Stepwise modification of a nanobody designed against KhpA

The target was the RNA-binding protein KhpA from unclassified Acidobacteriota.

Target sequence: MRETVEMIVKAIVDDAEAVDVREVEKGGTTLIEIRVAPDDMGKVIGRQGRTVRAMRSLLHAVGTKRNRRYVLEIVE

Starting nanobody, numbered sequentially along the chain: QWQLVESGGGLVQAGGSLRLSCTASGFAARASFRGWYRQTAGNEREWVAWISTSGTTYYADSVKGRFTISRDNAKNTVYLQMNSLKPEDTAVYYCAAFPSRITPDEPPQYWGQGTPVTVSS

Backbone model:
């Protein structure tokens, strides 16, 4: 999932090289952490709202199929 | 068990100023990111500005230098000071709240009902 989320985020920001997506296991949850350049932070969440909603829906669908809980976090 | 209530919209002449307010309650009051979107007829909602819990501010290029977002945590209220208004700023302005951690169990975003702003030439 990390690579898919990274690809999506890189497609919507101005500074793709500053994008850092990490996958972290925390108990029964797989946390997907997203970092972007400060000037791109608003674009990731605020630009369309739809991109964040679509990524959450994708992670939910994949998590259901894999019997895993994915959680998305936008890190400052 | 949440609410976002906008106020401060209205009619103003080009070059004028307006200040929008958004008061949050319930889960929306604790969201890490609060902000504003706007929508003109027939178009998608356009992001305007948002502010994090730490006070870091973010702006769309079209409003940088003219709009200022701020928050008053004691009142659970976020403000959008809109200066040097142009007819192109005419829209319904929506208050929004976004948690930094987006879980399958909660909505990824919260929206207010909107407050109309009209900028006449």
């Amino acid at each position: 999932m990390r690579e898919t989320v990274e690809m999506i985020v890189k497609a919507i920001v101005d500074d793709a090289e500053a994008v850092d997506v990490r996958e972290v296991e925390k108990g029964g949850t797989t946390l997907i952490e997203i970092r972007v350049a400060p000037d791109d932070m608003g674009k990731v969440i605020g630009r369309q709202g739809r991109t964040v909603r679509a990524m959450r829906s994708l992670l939910h669908a994949v998590g259901t199929k894999r019997n895993r809980r994915y959680v998305l976090e936008i890190v400052e | 068990q949440w609410q976002l209530v906008e106020s401060g919209g209205g009619l103003v002449q080009a070059g004028g100023s307006l200040r929008l307010s958004c008061t949050a309650s319930g889960f929306a009051a604790r969201a890490s990111f609060r902000g504003w979107y706007r929508q003109t007829a027939g178009n998608e909602r356009e992001w305007v500005a948002w502010i994090s819990t730490s006070g870091t501010t973010y702006y769309a290029d079209s409003v940088k230098g003219r709009f200022t977002i701020s928050r008053d945590n004691a009142k659970n209220t976020v403000y959008l000071q809109m200066n040097s208004l142009k007819p192109e700023d005419t829209a319904v302005y929506y208050c929004a709240a976004f948690p930094s951690r987006i879980t399958p169990d909660e909505p990824p975003q919260y929206w207010g009902q909107g407050t109309p702003v009209t900028v006449s030439s």

All structures and effects on binding were computational predictions, and none was measured.

Step 1 was Thr56Ser+Ser100Ala+Glu106Arg. In the binder, Thr56 grazed target Glu76, Ser100 shared a backbone hydrogen bond with target Ile74, and Glu106 lay just within reach of target Arg56. The predicted effect was weaker binding, so the starting design remained the current lead. The variant could not be placed reliably on the target. Repulsion between the new arginine and target Arg56 may have contributed.

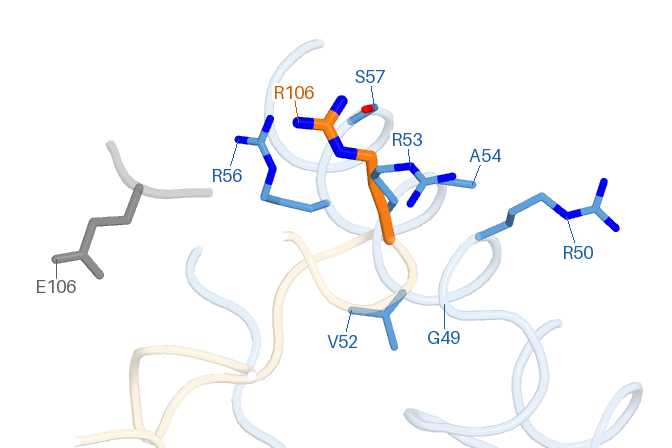
Glu106Arg overlaid on the earlier pose near target Arg53 and Arg56, with the old side chain gray, the new one orange and target residues blue. Each close-up shows one of several predicted models, with close polar atoms joined by dashes; the text follows the consensus of the predictions, so the two can differ.

Step 2 was Ser32Asn+Pro107Asp+Gln109Phe. Ser32 in CDR1 and Pro107 in CDR3 had no persistent target contacts, while Gln109 brushed target Gly49 and Arg53. The variant was predicted to bind much better and became the current lead. Phe109 packed against target Ile45 and Val52, Asp107 lightly touched target Arg56, and Asn32 had no steady partner. Binder Arg101 lost its packing with target Leu31, as did binder Pro108 with target Arg53 and Arg56. An aromatic ring covering hydrophobic side chains and an acid near a basic helix were both plausible benefits, though neither was isolated.

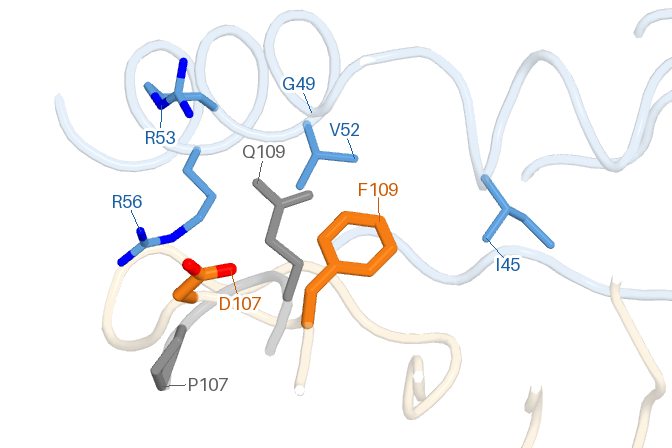
Gln109Phe and Pro107Asp with target Ile45, Val52 and Arg56.

Step 3 was Thr56Ser alone, at the CDR2 position that grazed target Glu76. Predicted binding improved on the current lead, and the swap was carried forward. Serine kept the same marginal contact, so the contacts did not explain why removing a methyl group helped.

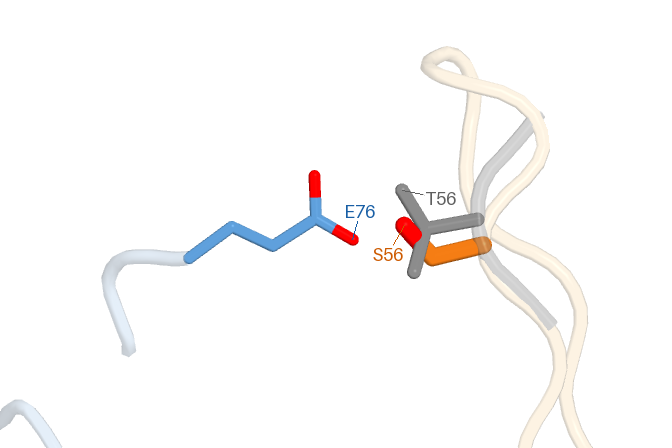
Thr56Ser beside target Glu76.

Step 4 was Glu106Tyr+Phe109Tyr, both in CDR3. The Glu106 backbone was by then hydrogen-bonded to target Arg56, and Phe109 rested on target Ile45 and Val52. The pair was beneficial for modelled binding and joined the current lead. Tyr106 kept the backbone bond, while Tyr109 packed against target Gly49 and Val52 and hydrogen-bonded to the backbone of target Ile45. Framework Tyr37 also gained a bond to that backbone. The added hydroxyl may have anchored the ring at position 109, although Tyr106 could also have contributed.

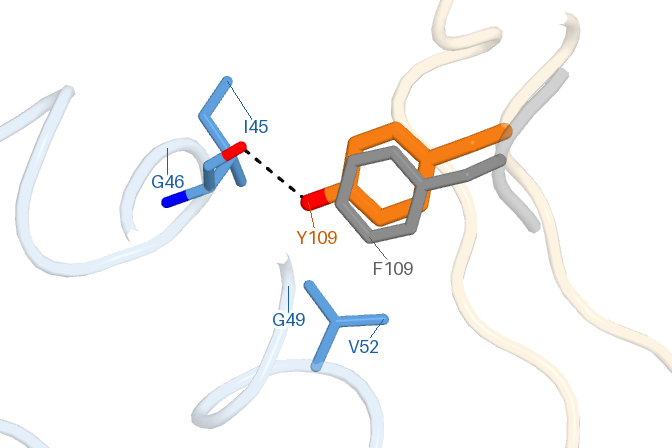
Phe109Tyr with target Ile45, Gly49 and Val52.

Step 5 was Ser52Asn+Pro104Ile. Ser52 in CDR2 hydrogen-bonded to target Glu76, and Pro104 in CDR3 lay against target Leu59 and His60. Affinity was estimated to be far below that of the current lead, which was retained. No dependable binding arrangement emerged. Disturbing a short polar contact or loosening the proline-constrained loop could have been responsible.

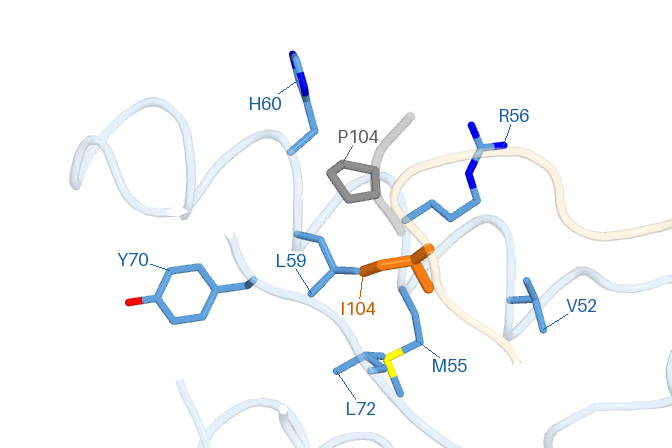
Pro104Ile overlaid on the earlier pose near target Leu59 and His60.

Step 6 was Ser54Arg+Ser56Asn+Thr103Ile. In CDR2, Ser54 hydrogen-bonded to target Glu76 and Ser56 skimmed it. In CDR3, Thr103 contacted target Val71 and bonded through its backbone to target Arg56. The expected effect was much weaker binding, and the swaps were discarded. Asn56 gained a bond to target Glu76, but Arg54 scarcely reached that residue despite its complementary charge. Ile103 kept the backbone bond but packed against target Ile74 instead, suggesting that the loop sat differently on the target.

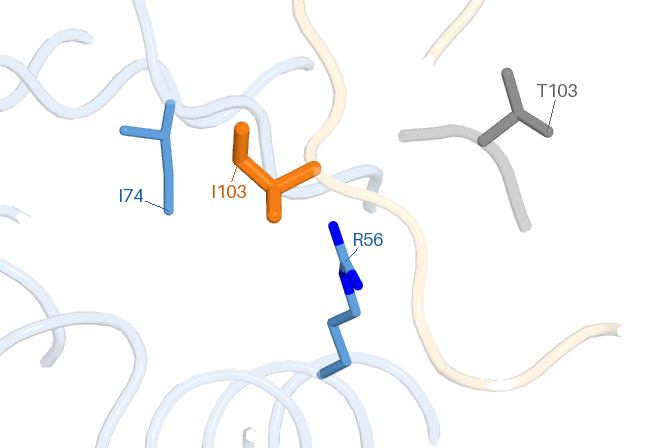
Thr103Ile with target Arg56 and Ile74, the earlier binder overlaid on the new pose.

Step 7 was Ser56Lys+Tyr106His+Tyr109Arg. Binder Ser56 bordered target Glu76, the Tyr106 backbone bonded to target Arg56, and Tyr109 engaged target Ile45, Gly49 and Val52. The variant was predicted to bind far worse and was dropped. Its position on the target was uncertain. Losing two tyrosines while adding positive charge against an arginine-rich surface was a possible cause.

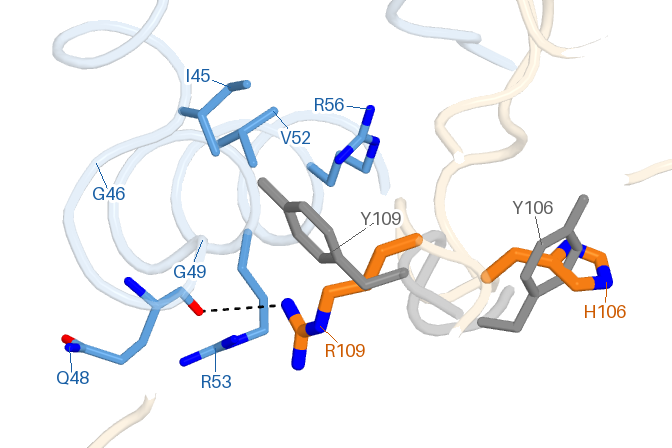
Tyr109Arg and Tyr106His with target Ile45, Val52, Arg53 and Arg56.

Step 8 was Phe33Tyr+Ser100Ala. Phe33 in CDR1 lay against target Ile45 and Glu76, and Ser100 in CDR3 paired with the backbone of target Ile74. Computed binding fell sharply from the current lead, which stood. Ala100 preserved the pairing, whereas Tyr33 retained only target Ile45. Binder Trp111 replaced binder Glu44 against target Gln48. The extra hydroxyl at position 33 may have fitted poorly, or the one removed at position 100 may have supported the loop.

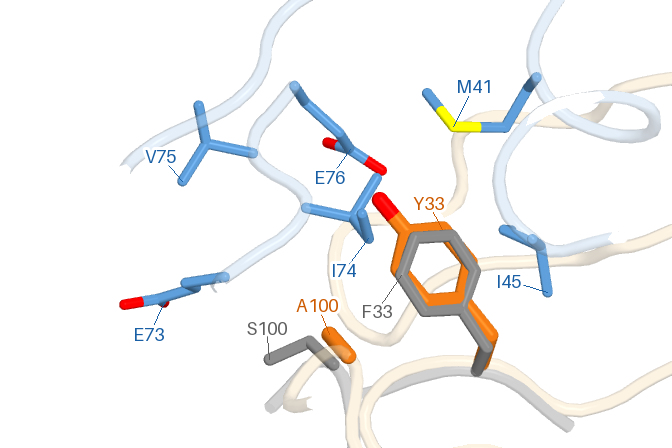
Phe33Tyr and Ser100Ala with target Ile45, Ile74 and Glu76.

Step 9 was Arg101Ile+Ile102Phe, in CDR3. Arg101 lay along target Val71 and formed a salt bridge with target Glu73. Ile102 nestled among target Val52, Arg56 and Leu72, pairing with the last through its backbone. The swaps were very harmful to predicted binding and were not kept. No credible complex was obtained. Isoleucine could not replace the salt bridge, and phenylalanine may have been too bulky for the space between helix and strand.

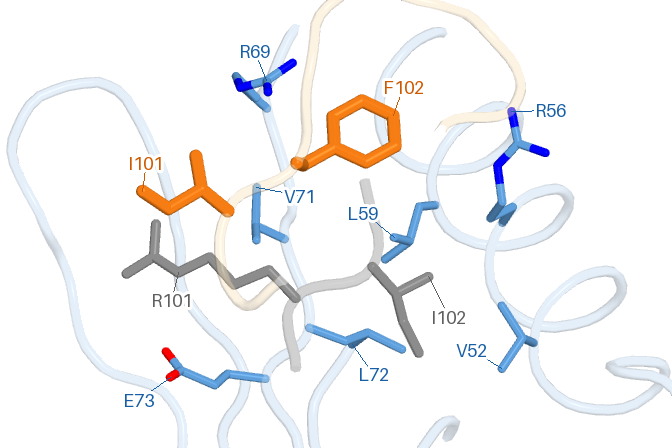
Ile102Phe and Arg101Ile overlaid on the earlier pose near target Val52, Leu72 and Glu73.

Step 10 was Pro104Ile alone, replacing the proline that contacted target Leu59 and His60. Estimated affinity was much lower than that of the current lead, so proline stayed. Ile104 kept both contacts and added a backbone hydrogen bond to target Arg56. The contacts therefore did not explain the loss, which may have reflected proline's role in shaping CDR3.

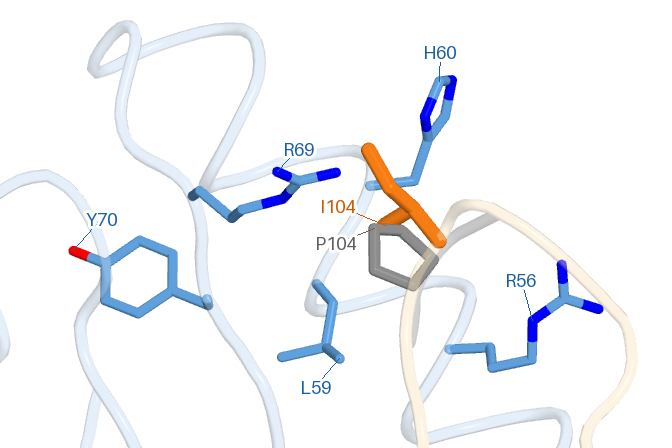
Pro104Ile with target Arg56, Leu59 and His60.

Step 11 was Phe33Met+Ser54Arg. Binder Phe33 touched target Ile45 and Glu76, and binder Ser54 hydrogen-bonded to that same glutamate. Binding was predicted to become far weaker, leaving the current lead unchanged. The variant had no well-defined placement. Two long, flexible side chains were perhaps poor substitutes for a flat ring and a short hydrogen-bond donor.

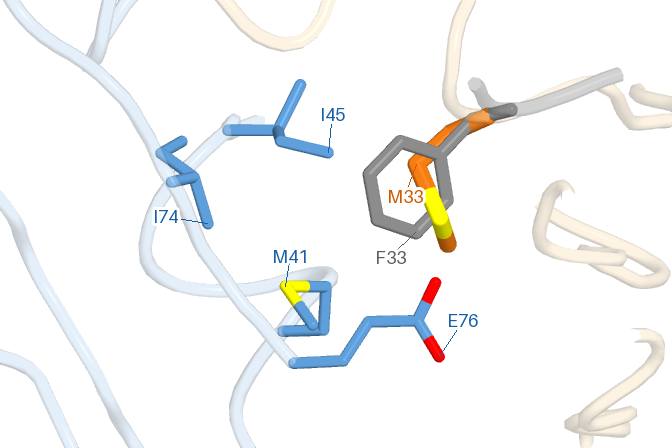
Phe33Met with target Met41, Ile45 and Glu76.

Step 12 was Ser56Trp+Pro104Trp. Binder Ser56 just reached target Glu76, while Pro104 rested on target Leu59 and His60. This variant was modelled to bind worse and was dropped. Trp56 packed against target Pro38, and Trp104 kept the proline's partners while adding a backbone bond to target Arg56. Binder Glu44 traded its contact with target Gln48 for a salt bridge to target Arg53, and binder Thr103 reached target Arg69. The added contacts may not have offset the loss of proline's rigidity.

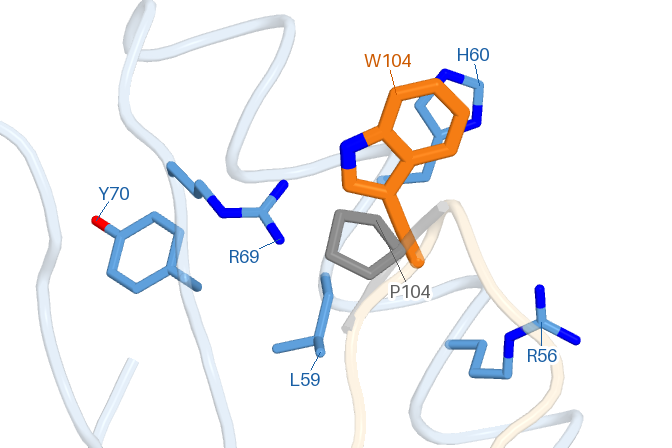
Pro104Trp with target Arg56, Leu59, His60 and Arg69.

Step 13 was Tyr109Arg alone. The tyrosine bonded to the backbone of target Ile45 and covered target Gly49 and Val52. Predicted binding showed a large regression from the current lead, and the swap was rejected. No reliable pose remained. Arginine probably suited this nonpolar patch poorly, especially with target Arg50 and Arg53 on the same helix, and this swap alone could have accounted for step 7.

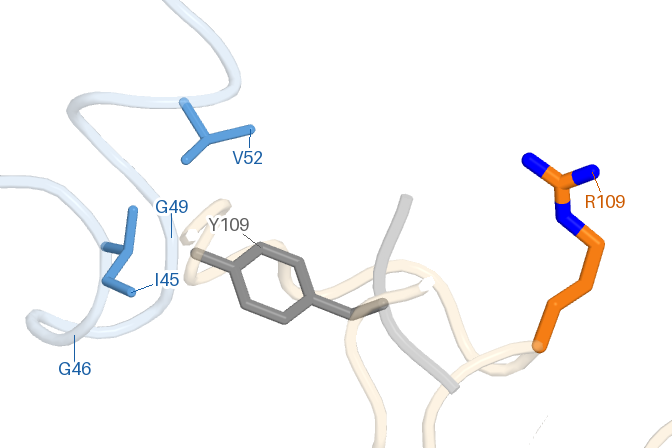
Tyr109Arg overlaid on the earlier pose near target Ile45, Gly49 and Val52.

Step 14 was Phe33Leu+Ile102Val+Tyr106Glu. Binder Phe33 contacted target Ile45 and Glu76, Ile102 sat among target Val52, Arg56 and Leu72, and the Tyr106 backbone bonded to target Arg56. The combination was strongly detrimental to computed binding and was set aside. The complex was too uncertain to assign contacts. All three side chains became smaller, so reduced packing was a reasonable inference.

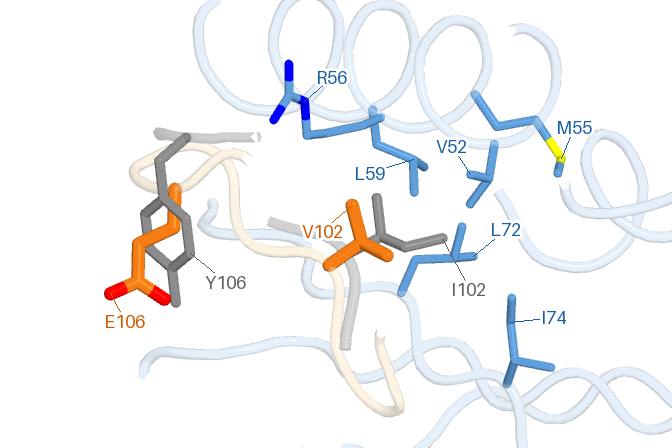
Ile102Val and Tyr106Glu with target Val52, Arg56 and Leu72.

Step 15 was Asn32Ser+Pro104Ala. Binder Asn32 had no lasting target contact, and Pro104 touched target Leu59 and His60. Affinity was estimated to be far lower than that of the current lead, and neither swap was kept. Ser32 also lacked a steady partner, and Ala104 retained only target His60. Binder Phe33 lost target Glu76, and binder Glu44 lost target Gln48. The result again suggested a need for proline, although an indirect role for position 32 was not excluded.

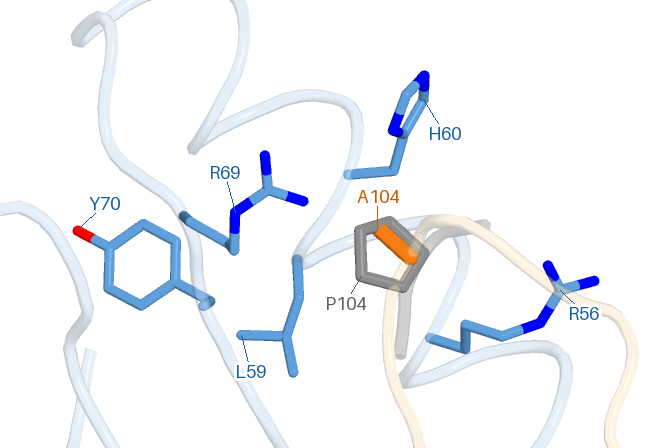
Pro104Ala with target Leu59 and His60.

Step 16 was Pro99Thr+Tyr106Gly+Tyr109Leu, all in CDR3. Pro99 made no stable target contact, the Tyr106 backbone bonded to target Arg56, and Tyr109 engaged target Ile45, Gly49 and Val52. The predicted effect was weaker binding, so the current lead stood. Thr99 found no regular partner, Gly106 kept the backbone bond, and binder Ile102 gained contact with target Met55. Leu109 packed only against target Ile45, without the hydrogen bond. That lost anchor or a more flexible loop could have explained the decline.

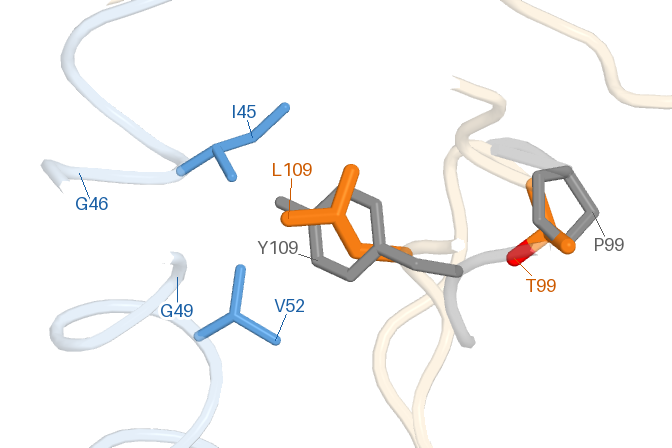
Tyr109Leu and Pro99Thr with target Ile45, Gly49 and Val52.

Step 17 was Trp50Leu+Pro108Trp. Trp50 in CDR2 rested on target Ile45, and Pro108 in CDR3 on target Val52. The variant was expected to bind worse and was dropped. Leu50 contacted target Met41, Gly42 and Ile45, but Trp108 had no consistent partner. Framework Tyr37 shifted a hydrogen bond from the backbone of target Ile45 to that of Gly42, and framework Trp47 exchanged target Gly46 for Asp39 and Asp40. Binder Ser54 lost its bond to target Glu76. The interface appeared to have shifted at the expense of useful contacts.

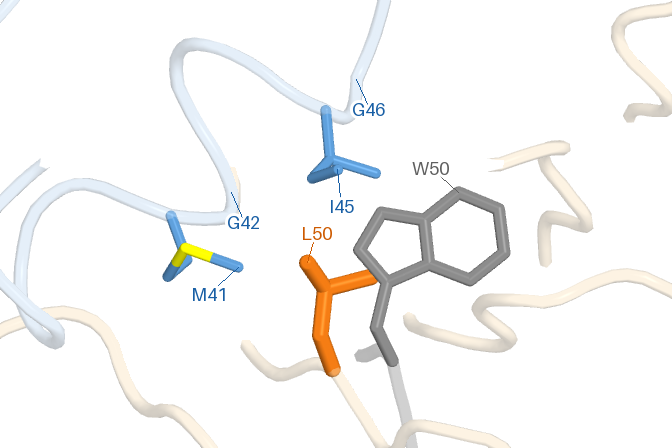
Trp50Leu with target Met41, Gly42 and Ile45.

The best design overall came from step 4. It carried Ser32Asn+Thr56Ser+Glu106Tyr+Pro107Asp+Gln109Tyr, had a confidently modelled interface, and was predicted to bind far better than the starting nanobody.

Final sequence: QWQLVESGGGLVQAGGSLRLSCTASGFAARANFRGWYRQTAGNEREWVAWISTSGSTYYADSVKGRFTISRDNAKNTVYLQMNSLKPEDTAVYYCAAFPSRITPDYDPYYWGQGTPVTVSS

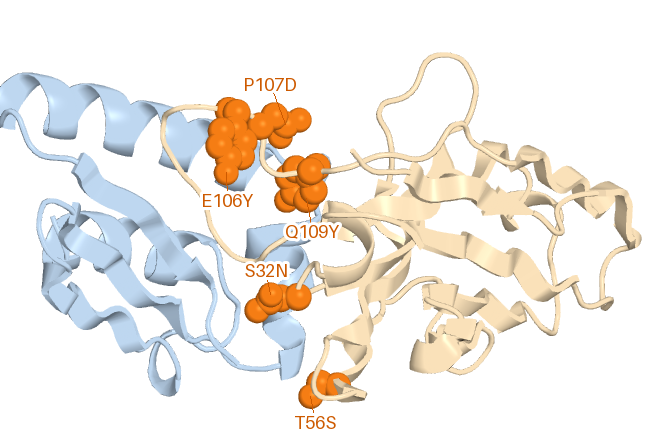
The final complex, with the target pale blue, the binder pale orange and side chains that differ from the start as orange spheres.

The predictions favored an aromatic cover for target Ile45, supplied by binder Phe33, Trp50 and Phe98, with Tyr37 and Tyr109 bonding to its backbone. Binder position 109 did best as a tyrosine, which also covered target Gly49 and Val52. In CDR3, the preferred design paired the Ser100 and Ile102 backbones with target Ile74 and Leu72, fitted the Ile102 side chain between helix and strand, and held Pro104 against target Leu59 and His60. Binder Arg101 and Asp105 matched the charges of target Glu73 and Arg69, while small serines at binder positions 52, 54 and 56 bordered target Glu76. The clearest swaps to avoid were Pro104Ile and Tyr109Arg, each unfavorable alone. Combined swaps also argued, less directly, against adding positive charge, replacing binder Phe33 or resizing binder Ile102.